How does a protein grip a surface that mixes oily side chains with long, flexible, positively charged ones? This site on a MarR family transcriptional regulator sets leucine, valine and methionine among arginines and lysines. A binder has to cover the nonpolar parts while finding partners for any polar groups it takes out of water. Everything said here about structures and binding comes from computational prediction, not measurement.

The target sequence is: MNERMNKLGAIILRVFNMAVQNEKKPRNFGISELLYPSEIHMVMLVGDNPGAHLSELARRAGITRGAVSQVVNKLEKKNLICKDYGPKNNLRMVPVLTEKGKAAYLAHEKYHEEINIDIYAYVREMSEDDFGVVYAFLRKIEKMGEKLK

The starting design, a 93-residue minibinder, is: SSSSSFENGIFTDEQLRNIADKYLELKKEMSEEEALDVADQQLMSLGWNADGDLDEEDLEEFNEKAEKFIEFLENLDDEGSGEALAEFLESLR

Computed backbone of the complex, before any changes:
Amino acid sequence: MNERMNKLGAIILRVFNMAVQNEKKPRNFGISELLYPSEIHMVMLVGDNPGAHLSELARRAGITRGAVSQVVNKLEKKNLICKDYGPKNNLRMVPVLTEKGKAAYLAHEKYHEEINIDIYAYVREMSEDDFGVVYAFLRKIEKMGEKLK
Amino acid sequence: SSSSSFENGIFTDEQLRNIADKYLELKKEMSEEEALDVADQQLMSLGWNADGDLDEEDLEEFNEKAEKFIEFLENLDDEGSGEALAEFLESLR
């Protein structure tokens, strides 16, 4: 009997269930609109990757074409992003943060600093070997998810 | 209803024709991989510009049709392209 597998499986399931429930809760991030985690995470992704077009954002976020399109559509309707055009006008539209989007970006950074301070400290103090073990394990979980299709 | 969905389905025939025509034009200037990336971007921009909200069924249809269209473009030659595109569009109905 593998007690380690039972303990890890239980924790993974609880974390997954908490993540699913959190995605259902919109939050105020220093602006008048409430934003779902998917929406604020896209704001962060756009802000962290200036010049990235939609296919790159989809790849970095690990989500489908439709999911990226849906989220950016909602963000534009909330006036958090707008369109910028690449070298060949209208061929590649690049999302960019509006001033309102930048305000949400900064508020989320502050919120994250406050919420994650203990986790950041824990990771920062990890030995290189311990970090490698954790990272390798999470990569194996990721590959298992890819096989579930 | 007030539910989010595309009025004429996900991607009109005109939208897909415009993307295919641009793709064939771009293949003359850049690699096929680059031209396919542009086409993919244009498909995603159609979802970005949608008037209605995309529900889960809309997302599934979007992803399915987009994948089929990109696969179609990978096999599209300049010769006979108009007939091939017309047949493809009919197959989506």
């Amino acid at each position: 009997m593998n007690e380690r597998m039972n303990k890890l499986g239980a924790i993974i399931l609880r974390v997954f269930n908490m993540a699913v429930q959190n995605e259902k809760k919109p939050r105020n991030f220093g602006i008048s609109e409430l934003l779902y985690p998917s929406e604020i995470h896209m704001v962060m992704l756009v802000g962290d990757n200036p010049g990235a077009h939609l296919s790159e954002l989809a790849r970095r976020a690990g989500i489908t074409r439709g999911a990226v399109s849906q989220v950016v559509n909602k963000l534009e309707k909330k006036n958090l992003i707008c369109k910028d055009y690449g070298p060949k006008n209208n061929l590649r539209m690049v999302p960019v943060l509006t001033e309102k989007g930048k305000a949400a970006y900064l508020a989320h950074e502050k919120y994250h600093e406050e919420i994650n301070i203990d986790i950041y400290a824990y990771v920062r103090e990890m030995s290189e070997d311990d970090f490698g073990v954790v990272y390798a394990f999470l990569r194996k979980i990721e590959k298992m998810g890819e096989k579930l299709k | 209803s007030s539910s989010s969905s595309f009025e004429n389905g996900i991607f009109t025939d005109e939208q897909l024709r415009n993307i295919a025509d641009k793709y064939l034009e771009l293949k003359k200037e850049m690699s096929e991989e680059e031209a396919l990336d542009v086409a993919d971007q244009q498909l995603m921009s159609l979802g970005w510009n949608a008037d209605g909200d995309l529900d889960e069924e809309d997302l599934e249809e979007f992803n399915e049709k987009a994948e089929k269209f990109i696969e179609f473009l990978e096999n599209l030659d300049d010769e006979g392209s108009g007939e091939a595109l017309a047949e493809f569009l009919e197959s989506l109905r």

The binder's second helix lies across the site, presenting D37, D40, Q41, M44 and W48. The following loop and third helix meet the target around T64 to K77, while the first helix reaches target L91. Each step mutates the parent sequence, meaning the best design so far, and is judged against it.

What happens with K22R in the binder's first helix and E67D in its third? Predicted affinity is about the same, and the parent sequence stays. Arginine rests against target L91 as lysine did. D67 forms a salt bridge with target R65, which E67 only grazed, but binder W48 loses contact with target V94, and binder L54 its packing against target Q70. The gain and losses may cancel.

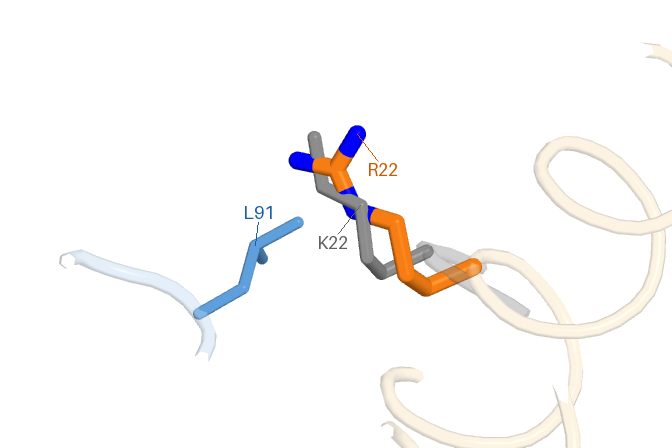
K22R beside target L91, with the old side chain gray, the new one orange and the target blue. These views use one predicted model apiece and draw its polar contacts as dashes; the description keeps to bonds found in a majority of the models.

What does D37Q do in the second helix? The variant is predicted to bind far worse and is dropped. D37 hydrogen bonds to target S55 and pairs with target R92. With glutamine, the binder cannot be placed reliably, so there are no new contacts to inspect, but losing the negative charge is a plausible cause.

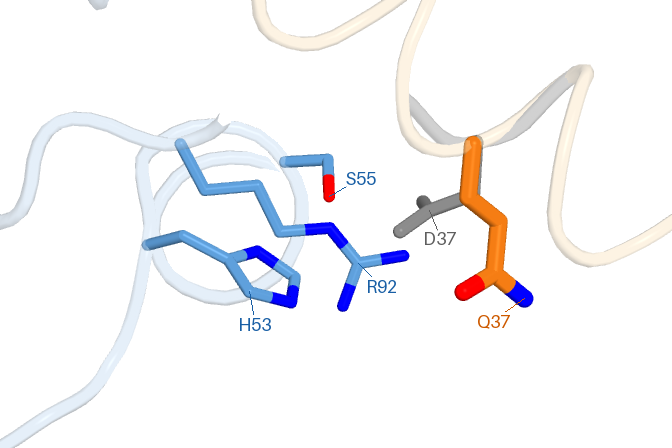
D37Q laid onto the parent's pose, near target H53, S55 and R92.

How does S45V, further along that helix, fare? Predicted affinity increases, and this becomes the parent sequence. Serine only brushes target L54 and M93, whereas valine settles against M93, probably a better match for that nonpolar side chain. Nearby, binder D40 gains contact with target S55, and binder Q41 trades its contacts with target S55 and R92 for a hydrogen bond to the M93 backbone. Binder K22 eases away from target L91.

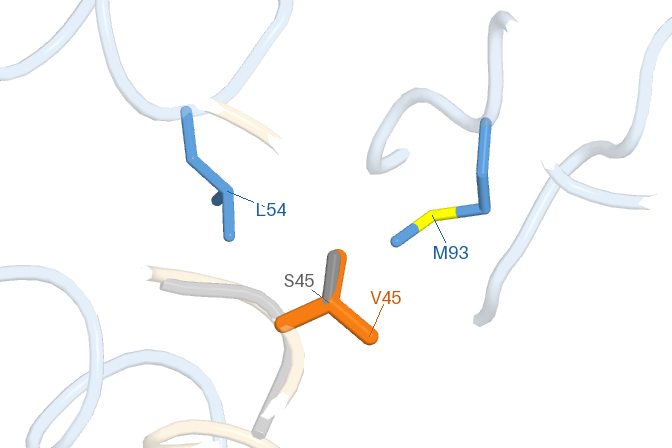
S45V with target L54 and M93.

What about D40N, also in the second helix? Predicted affinity decreases sharply, so the aspartate stays. D40 lies against target S55 and R65 and forms a salt bridge with the arginine, while the variant has no dependable pose. Asparagine is nearly the same size but neutral, which suggests that charge matters here.

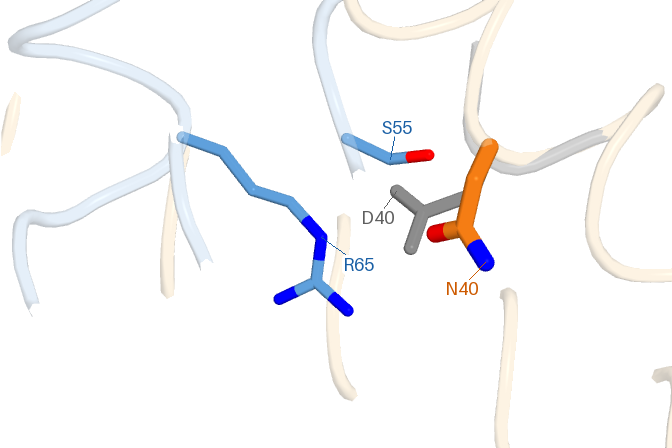
D40N overlaid on the parent's pose, with target S55 and R65.

Where do W48Y in the second helix and N63A in the third lead? The pair is predicted to bind much worse and is discarded. W48 fills a broad target patch including L54, V72, I81, M93 and P95, and hydrogen bonds to E76. N63 hydrogen bonds to target T64 and the G66 backbone. Tyrosine offers a smaller ring system and alanine no polar side chain, so either could explain why no convincing complex emerges.

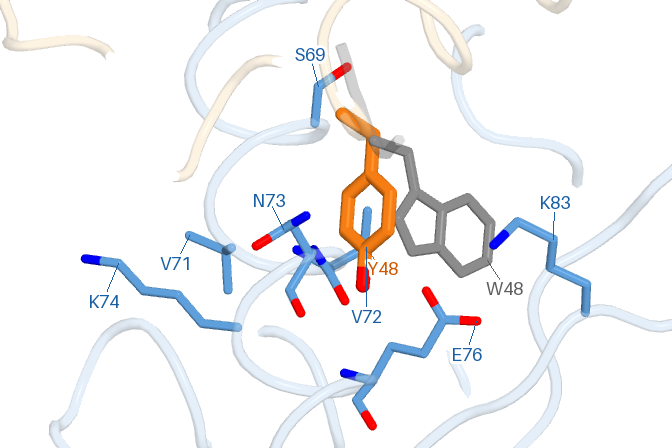
W48Y laid onto the parent's pose, near target V72, N73, E76 and K83.

What comes of combining L26A in the first helix with D37N? Predicted affinity falls steeply, and neither is kept. In the parent sequence, L26 touches target L91 and D37 hydrogen bonds to target H53 and S55. The variant's placement is uncertain. As with D37Q, an acid becomes an amide, although trimming the leucine could also contribute.

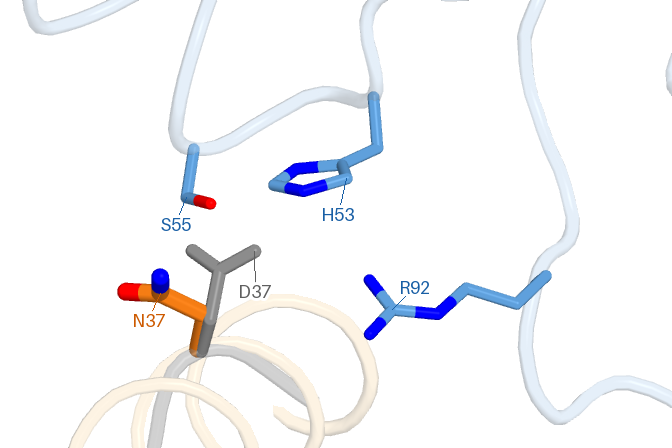
D37N on the parent's pose, beside target H53, S55 and R92.

How do K22I and D40F behave together? They give much lower predicted affinity and are set aside. K22 now hardly reaches target L91, so suspicion falls on replacing D40, a charged partner of target R65, with a bulky nonpolar ring. Without a reliable pose or separate variants, that remains an inference.

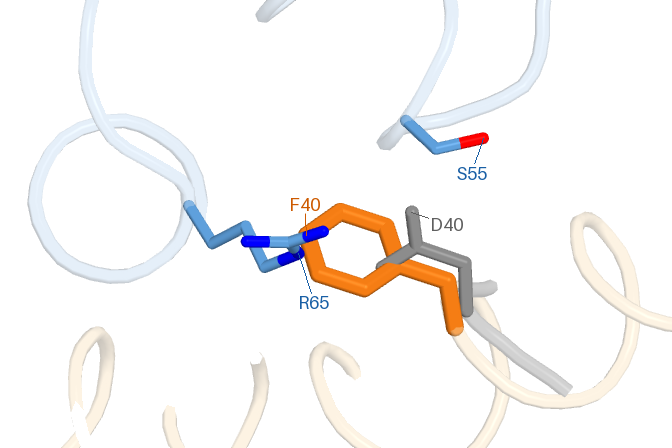
D40F placed on the parent's pose, with target S55 and R65.

What is the effect of M44R, in the second helix? The design is predicted to bind far worse, and methionine is retained. M44 nestles among target L54, S55, R65 and V68, with its backbone hydrogen bonded to S69. The arginine variant finds no clear pose, perhaps because it brings a positive charge into a partly oily spot beside another arginine.

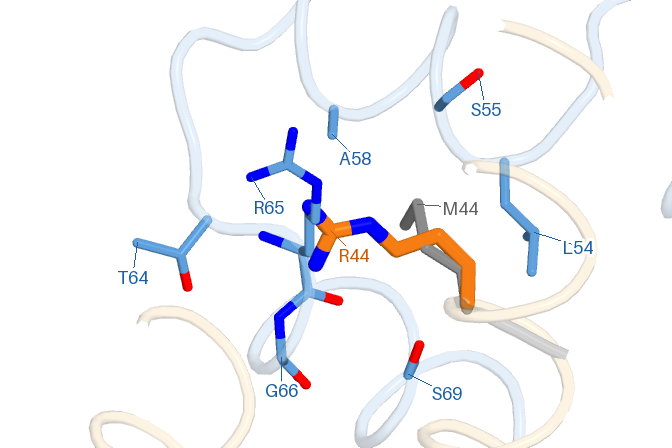
M44R overlaid on the parent's pose, near target L54, S55, R65 and S69.

What if the third helix takes both L59T and E67I? Predicted affinity decreases greatly, leaving the parent sequence in place. Binder L59 covers target G66 and Q70, and in this parent E67 forms a salt bridge with target R65. The mutations shorten one side chain and neutralize the other. Either might matter, and the modelled complex is too uncertain to distinguish them.

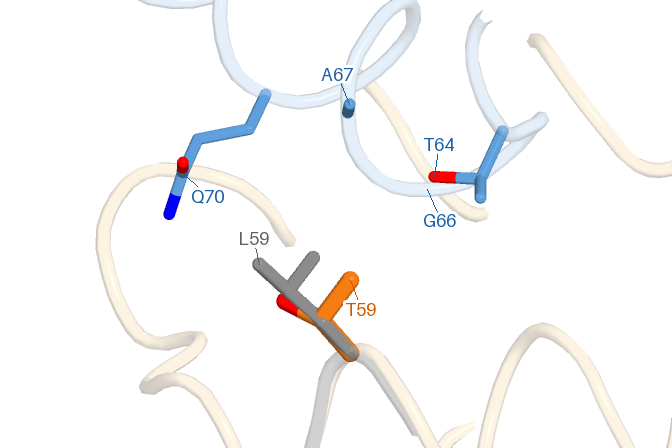
L59T on the parent's pose, with target T64, G66, A67 and Q70.

And F62E, in the same helix? This mutation is predicted to make binding much worse and is rejected. F62 lies over target R65 and G66, where glycine's lack of a side chain lets a flat ring approach the backbone. Glutamate could in principle pair with the arginine, but no trustworthy pose results, suggesting that coverage counts for more than charge here.

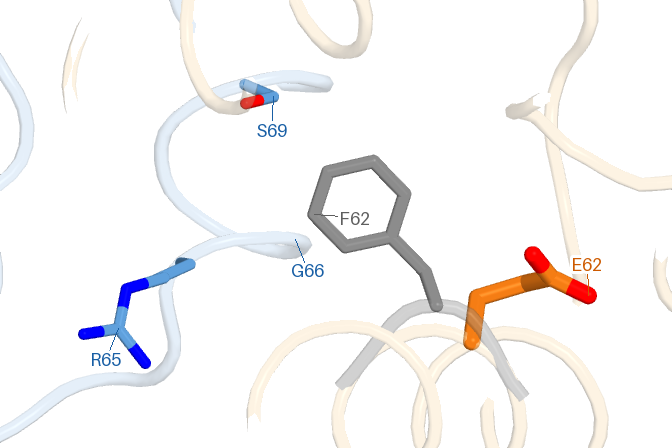
F62E with target R65, G66 and S69.

How does the binder respond to G47D in the second helix plus F62L? Predicted affinity drops a long way, and both are left behind. G47 only skims target S69, and the variant has no well-defined placement. Aspartate might crowd that spot, or leucine, though nonpolar, might not replace the ring against target R65 and G66.

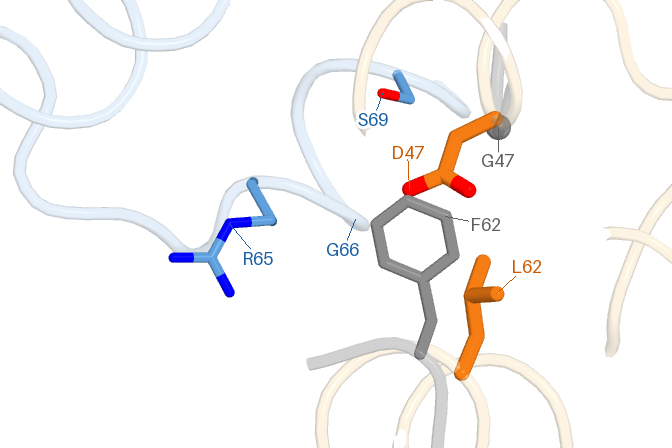
F62L and G47D near target R65, G66 and S69.

What does W48Y do when its companion is L26H? This combination is predicted to bind far worse and is not adopted. Both tyrosine variants lack a credible pose, consistent with the target patch around V72 and M93 preferring tryptophan. Neither isolates that mutation, however, and here a more polar histidine also replaces the leucine touching target L91.

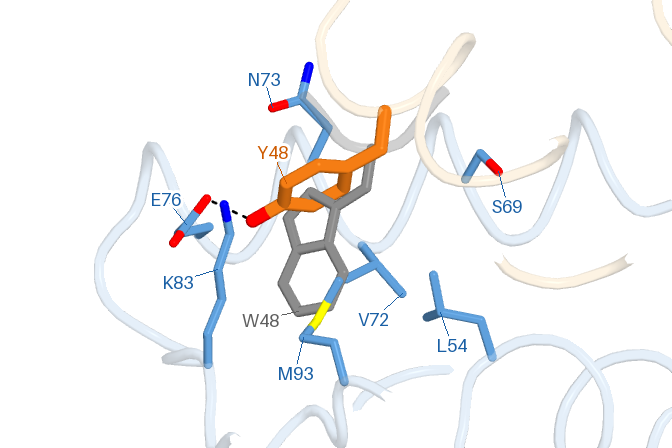
W48Y among target L54, V72, E76, K83 and M93.

What follows from K22Y together with F62I? The result is a large decrease in predicted affinity, so the parent sequence stands. No firm pose shows where the new side chains go. Since K22 makes only glancing contact with target L91, the likelier cause is losing the F62 ring from target R65 and G66, as in the other replacements there.

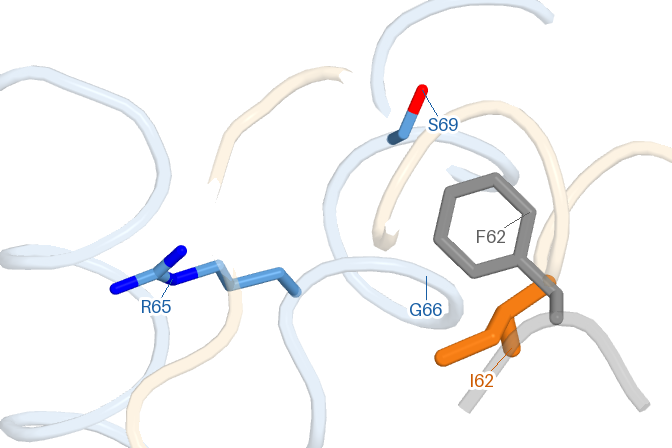
F62I beside target R65, G66 and S69.

What if V38I and D40E each add a carbon to the second helix? The variant is predicted to bind much worse and goes no further. V38 touches target L91, and D40 sits against target S55 and R65. Both mutations preserve chemical character, yet the binder's position becomes uncertain, hinting that size matters at one or both sites.

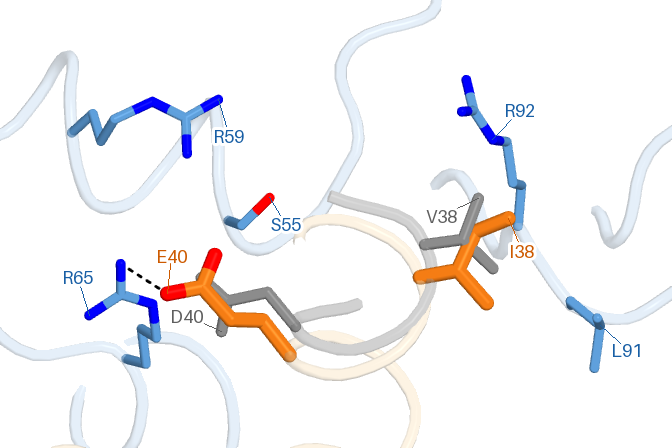
D40E and V38I with target S55, R59, R65, L91 and R92.

How do Q41D in the second helix and D51E in the following loop turn out? The design is predicted to bind better, and both mutations are carried forward. Q41 lay against target H53 and L54 and hydrogen bonded to the L54 and M93 backbones. D41 instead bonds to the backbones of target L54 and S55 and forms a salt bridge with R92. A short acid plausibly suits this meeting of backbone NH groups and arginine.

E51 makes a backbone hydrogen bond to target K77, where the parent's D51 had no consistent contact. Binder V38 also gains target R92, and W48 exchanges target C82 for V94. Neither mutation can be credited alone.

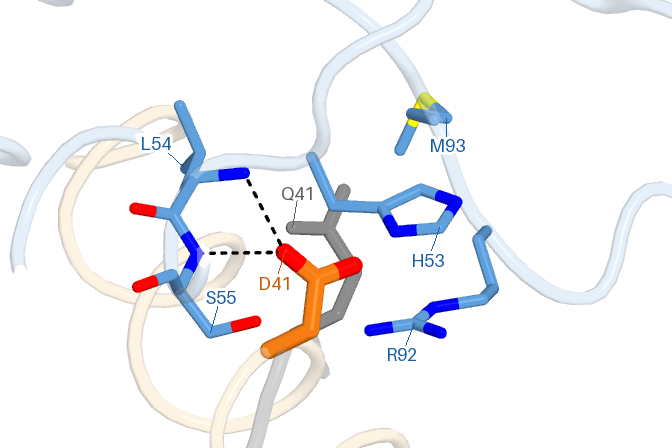
Q41D with target H53, L54, S55, R92 and M93.

The best design overall carries Q41D, S45V and D51E, and is predicted to bind far better than the start, with a confidently modelled interface.

Its sequence is: SSSSSFENGIFTDEQLRNIADKYLELKKEMSEEEALDVADDQLMVLGWNAEGDLDEEDLEEFNEKAEKFIEFLENLDDEGSGEALAEFLESLR

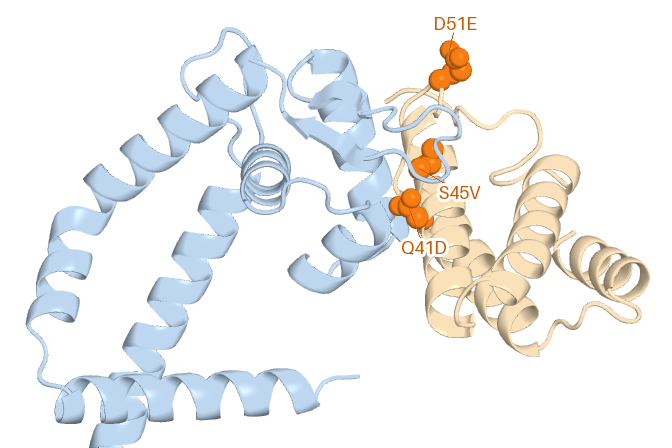
The final complex, with the target pale blue, the binder pale orange and side chains that differ from the start as orange spheres.

For this target, the predictions favor a binder helix with an acidic stretch followed by a nonpolar one. Aspartates at binder positions 37, 40 and 41 meet target S55 and the arginines R59, R65 and R92. Binder M44, V45 and W48 then cover the oily surface around target L54, V68, V72 and M93. At the edges, binder L26 and V38 rest on target L91, the loop reaches target K77, and binder L59, F62 and N63 supply a nonpolar side chain, an aromatic ring and hydrogen bonds around target G66.

The clearest things to avoid are neutralizing binder D37 or D40 and putting charge in place of M44 or F62, as M44R and F62E do. With less certainty, because those mutations come in pairs, the predictions also favor keeping tryptophan at 48, the ring at 62 and the shorter acid at 40.